Engineer: The target is a DUF1805 domain-containing protein, with this sequence: MAQVEVEINGKKEQGFEIPLPTAPLVGVYSSNGFVMCGYLNLSAAEKLGVSAAMVKGVKTVDDLLKASIQGMTKKAEEKGVKIGMTGKEALSLLS

The starting binder is a nanobody, numbered sequentially along its chain: DVQLVESGGGLVQAGGSLRLSCAASGFISNTLFMYWGRQAPGKGREWVSFIYIGDSETAYASSVKGRFTISRDNAKNTLYLQMNNLKPEDTALYYCAKFGVRNGKPRYSWGQGTQVTVSS

Predicted complex (target, then binder):
Amino acid sequence: MAQVEVEINGKKEQGFEIPLPTAPLVGVYSSNGFVMCGYLNLSAAEKLGVSAAMVKGVKTVDDLLKASIQGMTKKAEEKGVKIGMTGKEALSLLS
Amino acid sequence: DVQLVESGGGLVQAGGSLRLSCAASGFISNTLFMYWGRQAPGKGREWVSFIYIGDSETAYASSVKGRFTISRDNAKNTLYLQMNNLKPEDTALYYCAKFGVRNGKPRYSWGQGTQVTVSS
């Protein structure tokens, strides 16, 4: 597994890249929420009560930060996460 | 914190079988996914098998597909890796990892690993 440190709004956050066969499992998380690739089951995340959002078509943490949000939990939406914003913008709102 | 402790490793001859266990103390009901990874001496880390807890979806590295089976026992908070037809190339430190949520906060954890050595 690869852990990658990223900076979001002056805070250091952690990311992961797990090289699964079809596509890497990629995510970045903060203390209060996370953004993850298309492996994320939003229904499961909703049941866990977490602020989470999903992007698609990413192979690295850098890709995730630039990719467009395509779905999120209600708690993430309440924090201002919207479809179409970048993963970096969403993580700023979730930090 | 959730503490992950692997066991079941050891020395086995090629063609043999081992069953690895990963016991999670504490709270595992908030787990999104778990996986087994391995690291051979002098090589990078490689994922082996993956399980998504919500849907019980599984995946395997091509090098182990058909030989290894990932499973879990919710009552015992334990993840397993059944390894059959072991080859010397399977020699590695095997570790489990999880990503989940505790008290609304994301957490990523892994254990210290258990050694598997396959002799020819």

Analyst: All structures and binding effects here are computed predictions, not experimental measurements.

Engineer: What would you expect if the first trial applies Y35->F and P106->L to the binder?

Analyst: Expect much weaker binding, likely. In the starting design, our template, Y35 in CDR1 grazes target M1, while P106 in CDR3 nestles against target Y29, S31, N32, G33 and F34. The variant has no reliable pose. Leucine may spoil a loop shape that proline holds, but this trial cannot separate the two mutations.

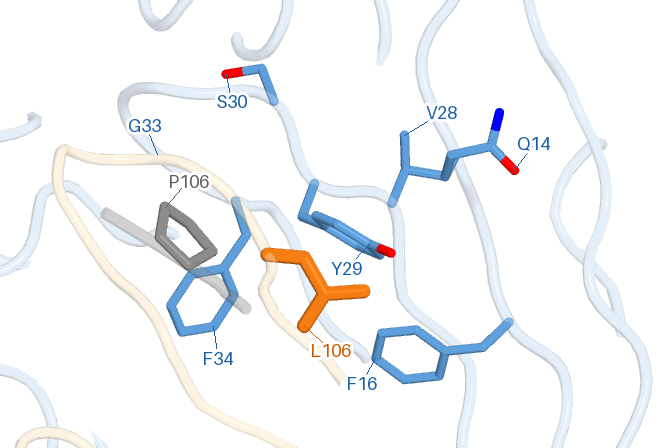
Binder P106->L, with the variant laid onto the template's pose, shows the old side chain in gray, the new in orange, and target residues including Y29, G33 and F34 in blue. Throughout, dashed lines are the polar contacts of just the one model drawn; a bond that most other predictions lack is treated as absent in the text.

Engineer: Is complex formation favoured or disfavoured by Y35->P?

Analyst: Strongly disfavoured, in the prediction, and the binder cannot be placed with confidence. Losing a glancing contact with target M1 hardly explains that. Proline restricts the backbone and removes its hydrogen-bond donor, so it may disturb the nanobody's own structure.

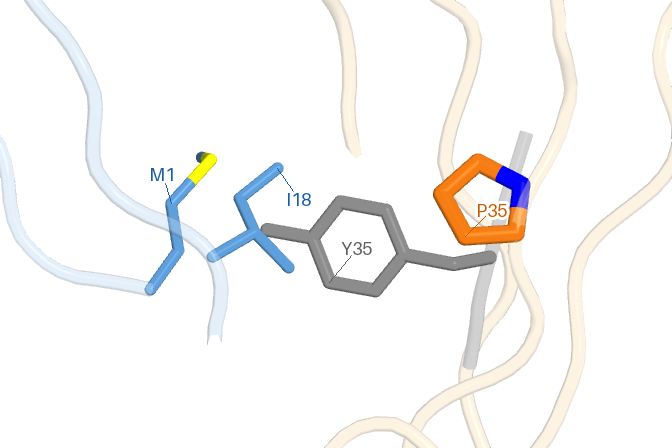
Binder Y35->P is shown with target M1 and I18.

Engineer: Would F99->L strengthen how the binder grips the target?

Analyst: No, the predicted grip is far weaker. F99 in CDR3 sits against an aromatic cluster of target F16, Y29 and F34, and with leucine no dependable pose emerges. Leucine is still hydrophobic, so the size and flat face of the ring probably matter.

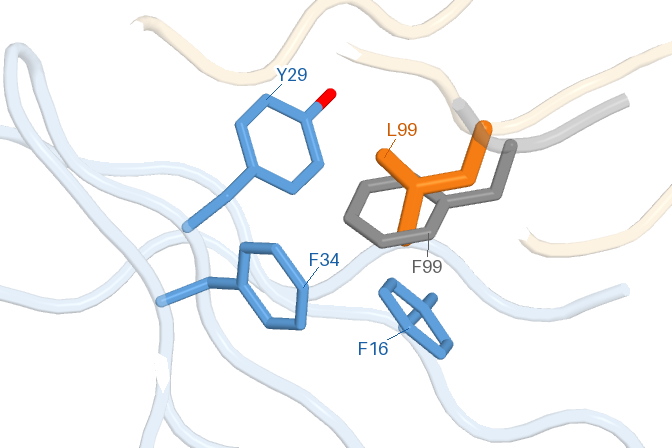
Binder F99->L is shown with target F16, Y29 and F34.

Engineer: What would you expect from F33->Q?

Analyst: Expect much weaker binding. F33 in CDR1 covers F16, I18 and L25, a hydrophobic patch on the target's strands. The variant's placement is uncertain, but a polar amide is plausibly a poor substitute on a surface that offers it little hydrogen bonding.

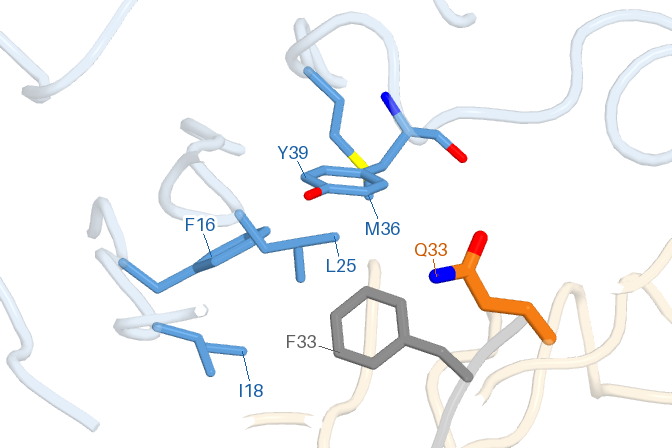
Binder F33->Q appears beside target F16, I18, L25, M36 and Y39.

Engineer: Is complex formation favoured or disfavoured by F99->I?

Analyst: Heavily disfavoured, as modelled. The template's contacts with target F16, Y29 and F34 give way to no trustworthy arrangement. Isoleucine branches differently from leucine yet fares similarly, which supports the idea that this site prefers a ring.

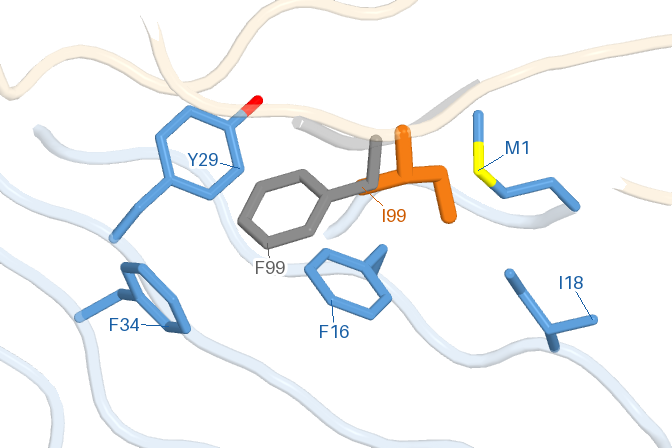
Binder F99->I appears beside target M1, F16, I18, Y29 and F34.

Engineer: Would Y108->F tighten the grip?

Analyst: Yes, it strengthens predicted binding, and this variant becomes the template. Y108 in CDR3 leans on target Y29; phenylalanine keeps that contact and also reaches target M1 and F16. Dropping the hydroxyl may let the ring settle closer to these nonpolar side chains.

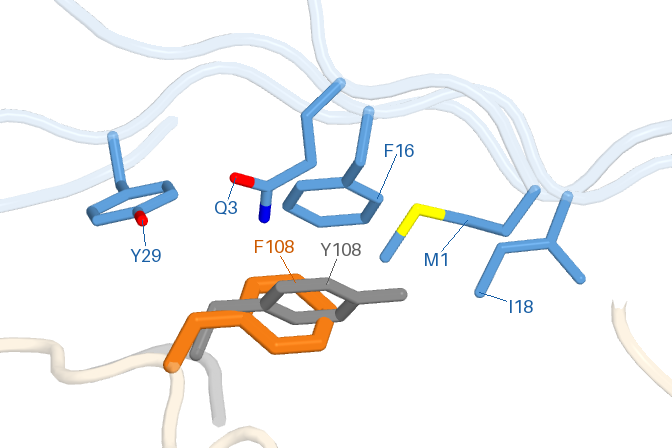
Binder Y108->F is drawn with target M1, Q3, F16, I18 and Y29.

Engineer: What would you expect if Y35->R is applied to that template?

Analyst: Expect far weaker binding, probably. Y35 now rests against target M1 and I18, whereas arginine only brushes target Q3. Binder W47 loses target L20 and P21, and binder L32 loses target L48. Binder E57 picks up target L20 and P21, and binder Y52 hydrogen-bonds to the backbone of target Y39, apparently without compensating. A charge beside this hydrophobic surface may shift the whole fit.

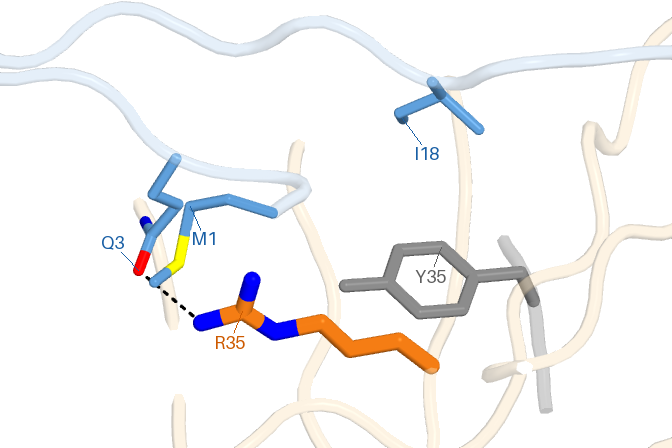
Binder Y35->R is drawn with target M1, Q3 and I18.

Engineer: Is complex formation favoured or disfavoured by Y52->Q together with P106->Y?

Analyst: Strongly disfavoured, by prediction. Y52 in CDR2 lies against target L25 and Y39; glutamine trades that for hydrogen bonds to the backbone of target Y39 and N41. Tyrosine at 106 keeps target G33 and F34, loses Y29, and adds S31, N32, V50 and a hydrogen bond to the S51 backbone. Meanwhile binder F50, F99 and V101 lose target I18, F16 and L48, respectively. The new hydrogen bonds seem not to repay the lost hydrophobic contact, though neither mutation can be blamed alone.

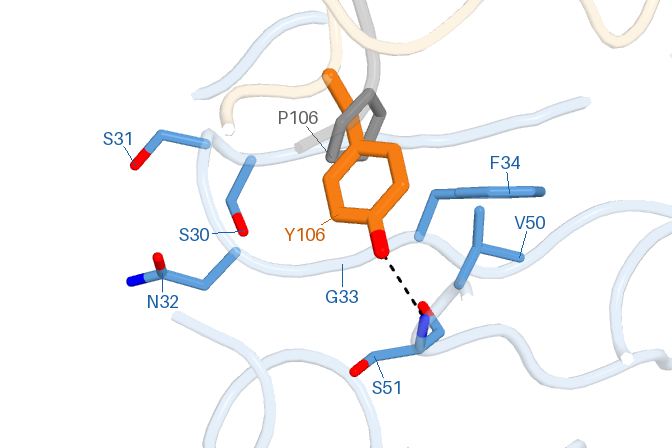
Binder P106->Y is shown among target S31, N32, G33, F34, V50 and S51.

Engineer: Would Y52->W strengthen the binder's hold?

Analyst: Yes, the predicted hold is much stronger, and W52 joins F108 in the template. Tryptophan meets the same target residues as tyrosine, L25 and Y39, and its larger ring probably covers them more fully. Binder A59 also gains target P21 and binder F99 gains target M36, although binder F108 lets go of target M1.

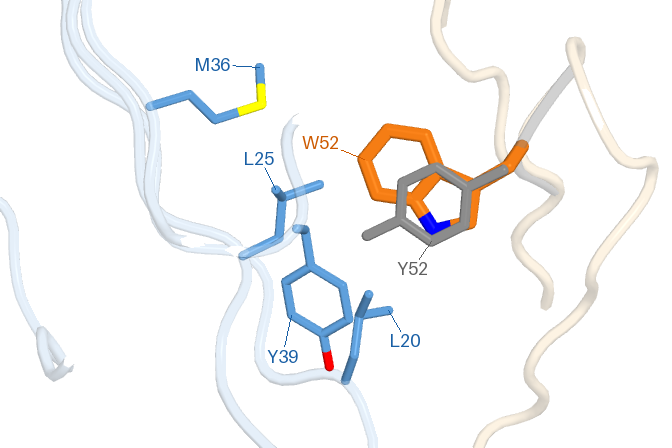
Binder Y52->W is shown among target L20, L25, M36 and Y39.

Engineer: What would you expect from a trial of F99->Y?

Analyst: Expect much weaker binding, likely. F99 is now surrounded by target F16, Y29, F34 and M36, and the tyrosine variant finds no convincing pose. A ring alone is apparently insufficient: the added hydroxyl may crowd the site or be buried without a partner.

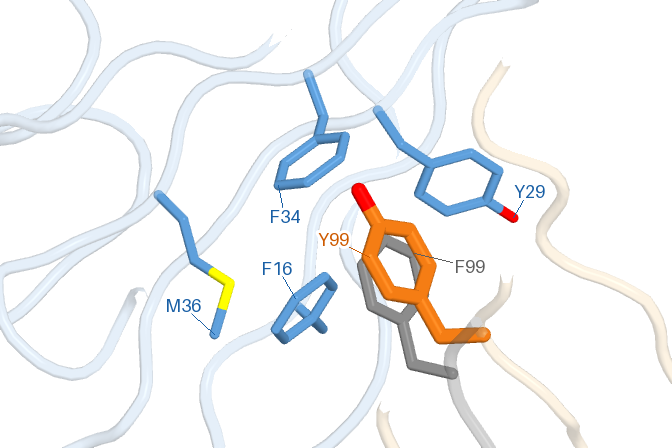
Binder F99->Y appears with target F16, Y29, F34 and M36.

Engineer: Do F33->L and F108->R together favour or disfavour the complex?

Analyst: They are predicted to disfavour it greatly. In the template, F33 covers target F16, I18 and L25, and binder F108 touches target F16 and Y29. The variant's pose is too uncertain to describe. Removing both rings from around target F16 may be the cost, but their shares are unknown.

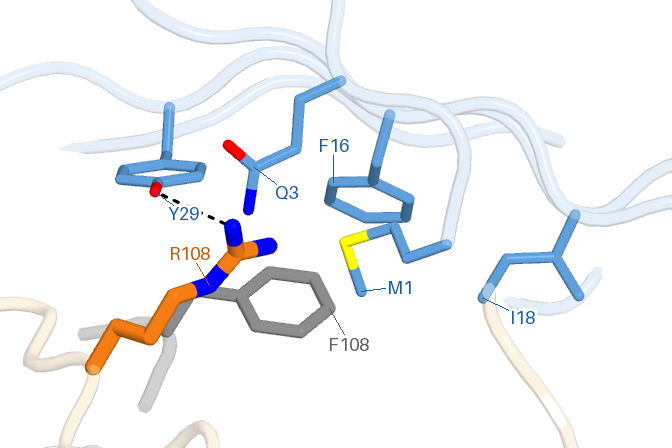
Binder F108->R appears with target M1, Q3, F16, I18 and Y29.

Engineer: Would W52->D strengthen the grip?

Analyst: No, it weakens the modelled grip. Tryptophan spans target L25 and Y39, while aspartate only skims Y39, probably being too short and polar to cover that patch. Target M36 passes from binder F99 to F33, binder F108 regains target M1, and binder P106 loses target V50.

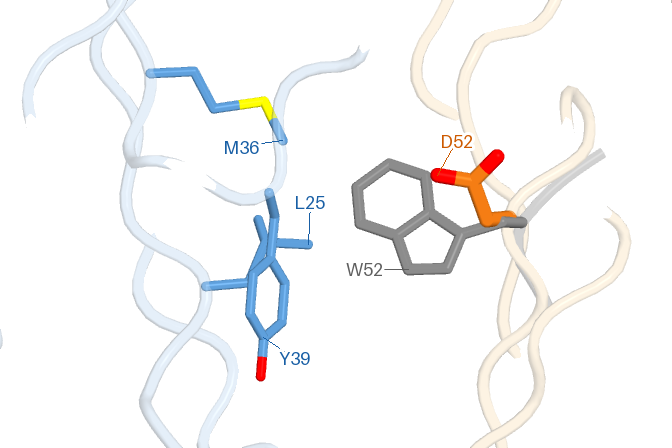
Binder W52->D is drawn beside target L25, M36 and Y39.

Engineer: What would you expect if F33->L is paired with F99->Y?

Analyst: Expect far weaker binding, with no reliable pose. The pair alters both the ring on target F16, I18 and L25 and the ring on target F16, Y29, F34 and M36. Since F99->Y is already very damaging alone, this says little about leucine at 33, except that it offers no rescue.

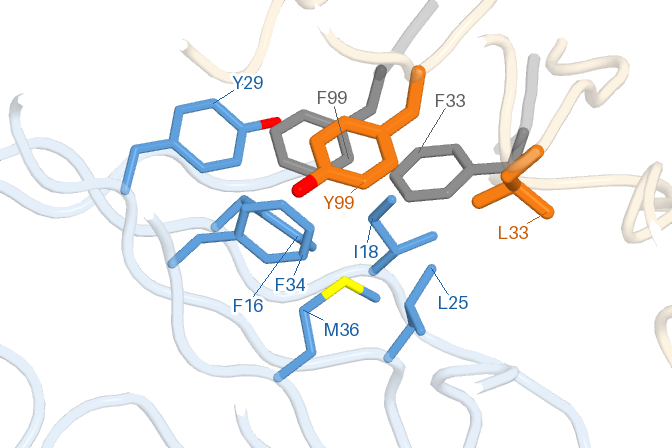
Binder F99->Y and F33->L are drawn beside target F16, I18, L25, Y29, F34 and M36.

Engineer: Is complex formation favoured or disfavoured by G54->D with F108->Y?

Analyst: Favoured, in the prediction, and both mutations enter the template. G54 in CDR2 has no lasting target contact, whereas aspartate hydrogen-bonds to target N41 and sits against target A44. The restored Y108 touches target F16 and Y29 just as phenylalanine does, and binder P106 loses target V50. The added reach at 54 is a plausible cause, especially as phenylalanine beats tyrosine at 108 in the starting design, but G54->D is not isolated here.

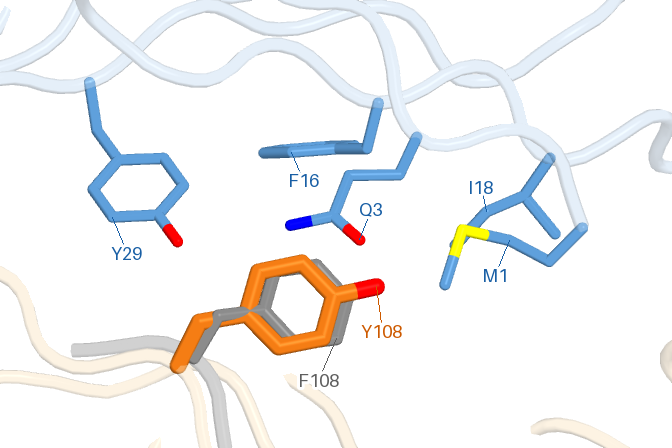
Binder F108->Y is shown with target M1, Q3, F16, I18 and Y29.

Engineer: Would Y108->R strengthen how this template grips the target?

Analyst: No, the computed grip weakens. Arginine stays against target Y29 but loses F16. Binder F33 also loses target I18, and binder W47 gains target M1 while giving up its hydrogen bond to the backbone of target P19. A flexible, charged chain probably bridges the target's aromatic residues less well than either ring does.

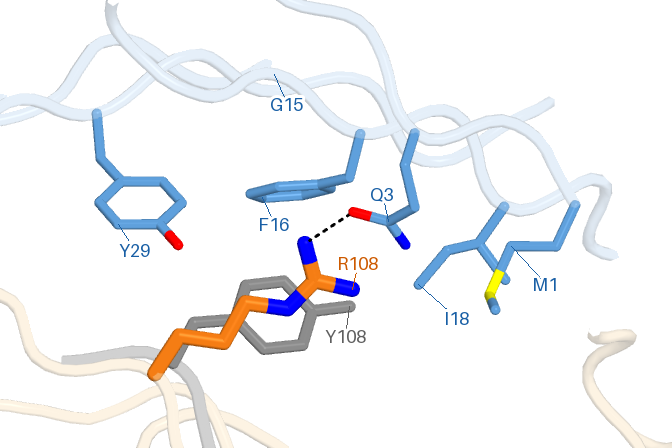
Binder Y108->R is shown with target residues including M1, F16, I18 and Y29.

Engineer: What would you expect from D54->Q?

Analyst: Expect roughly unchanged binding, so the template keeps D54. Glutamine retains the contact with target A44 but not the hydrogen bond to target N41. That suggests neither this bond nor the negative charge is essential.

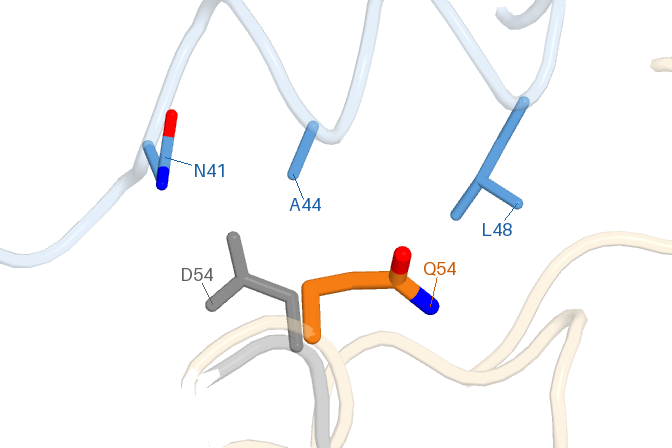
Binder D54->Q is shown with target N41, A44 and L48.

Engineer: Which design ranks best overall?

Analyst: The one carrying Y52->W and G54->D, with position 108 back at tyrosine. It is predicted to bind far better than the start, and its modelled interface is confident. Its sequence is: DVQLVESGGGLVQAGGSLRLSCAASGFISNTLFMYWGRQAPGKGREWVSFIWIDDSETAYASSVKGRFTISRDNAKNTLYLQMNNLKPEDTALYYCAKFGVRNGKPRYSWGQGTQVTVSS

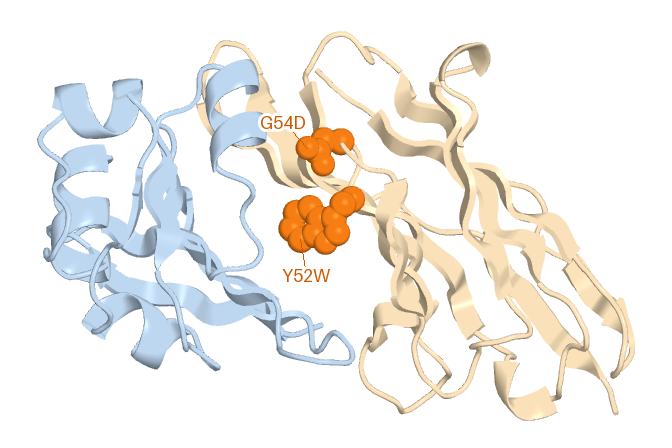
The whole final complex shows the target in pale blue and the binder in pale orange, with the side chains that differ from the start, W52 and D54, as orange spheres.

Engineer: What does this target want from a binder?

Analyst: The predictions favour aromatic coverage of its hydrophobic strands. They prefer phenylalanine at binder 99, against target F16, Y29, F34 and M36, and at binder 33, over target F16, I18 and L25. Tryptophan is the best residue tried at binder 52, on target L25 and Y39. Binder 108 suits phenylalanine or tyrosine beside target F16 and Y29, and binder 54 accepts aspartate or glutamine near target A44.

They also favour keeping binder Y35 against target M1 and I18, and probably binder P106, although it only changes alongside other mutations. Binder L32, W47, F50 and V101 add modelled hydrophobic contacts, but no trial probes them directly. The predictions argue against leucine, isoleucine or tyrosine at binder 99, glutamine at 33, proline or arginine at 35, aspartate at 52 and arginine at 108, and more tentatively against trading hydrophobic coverage for extra hydrogen bonds.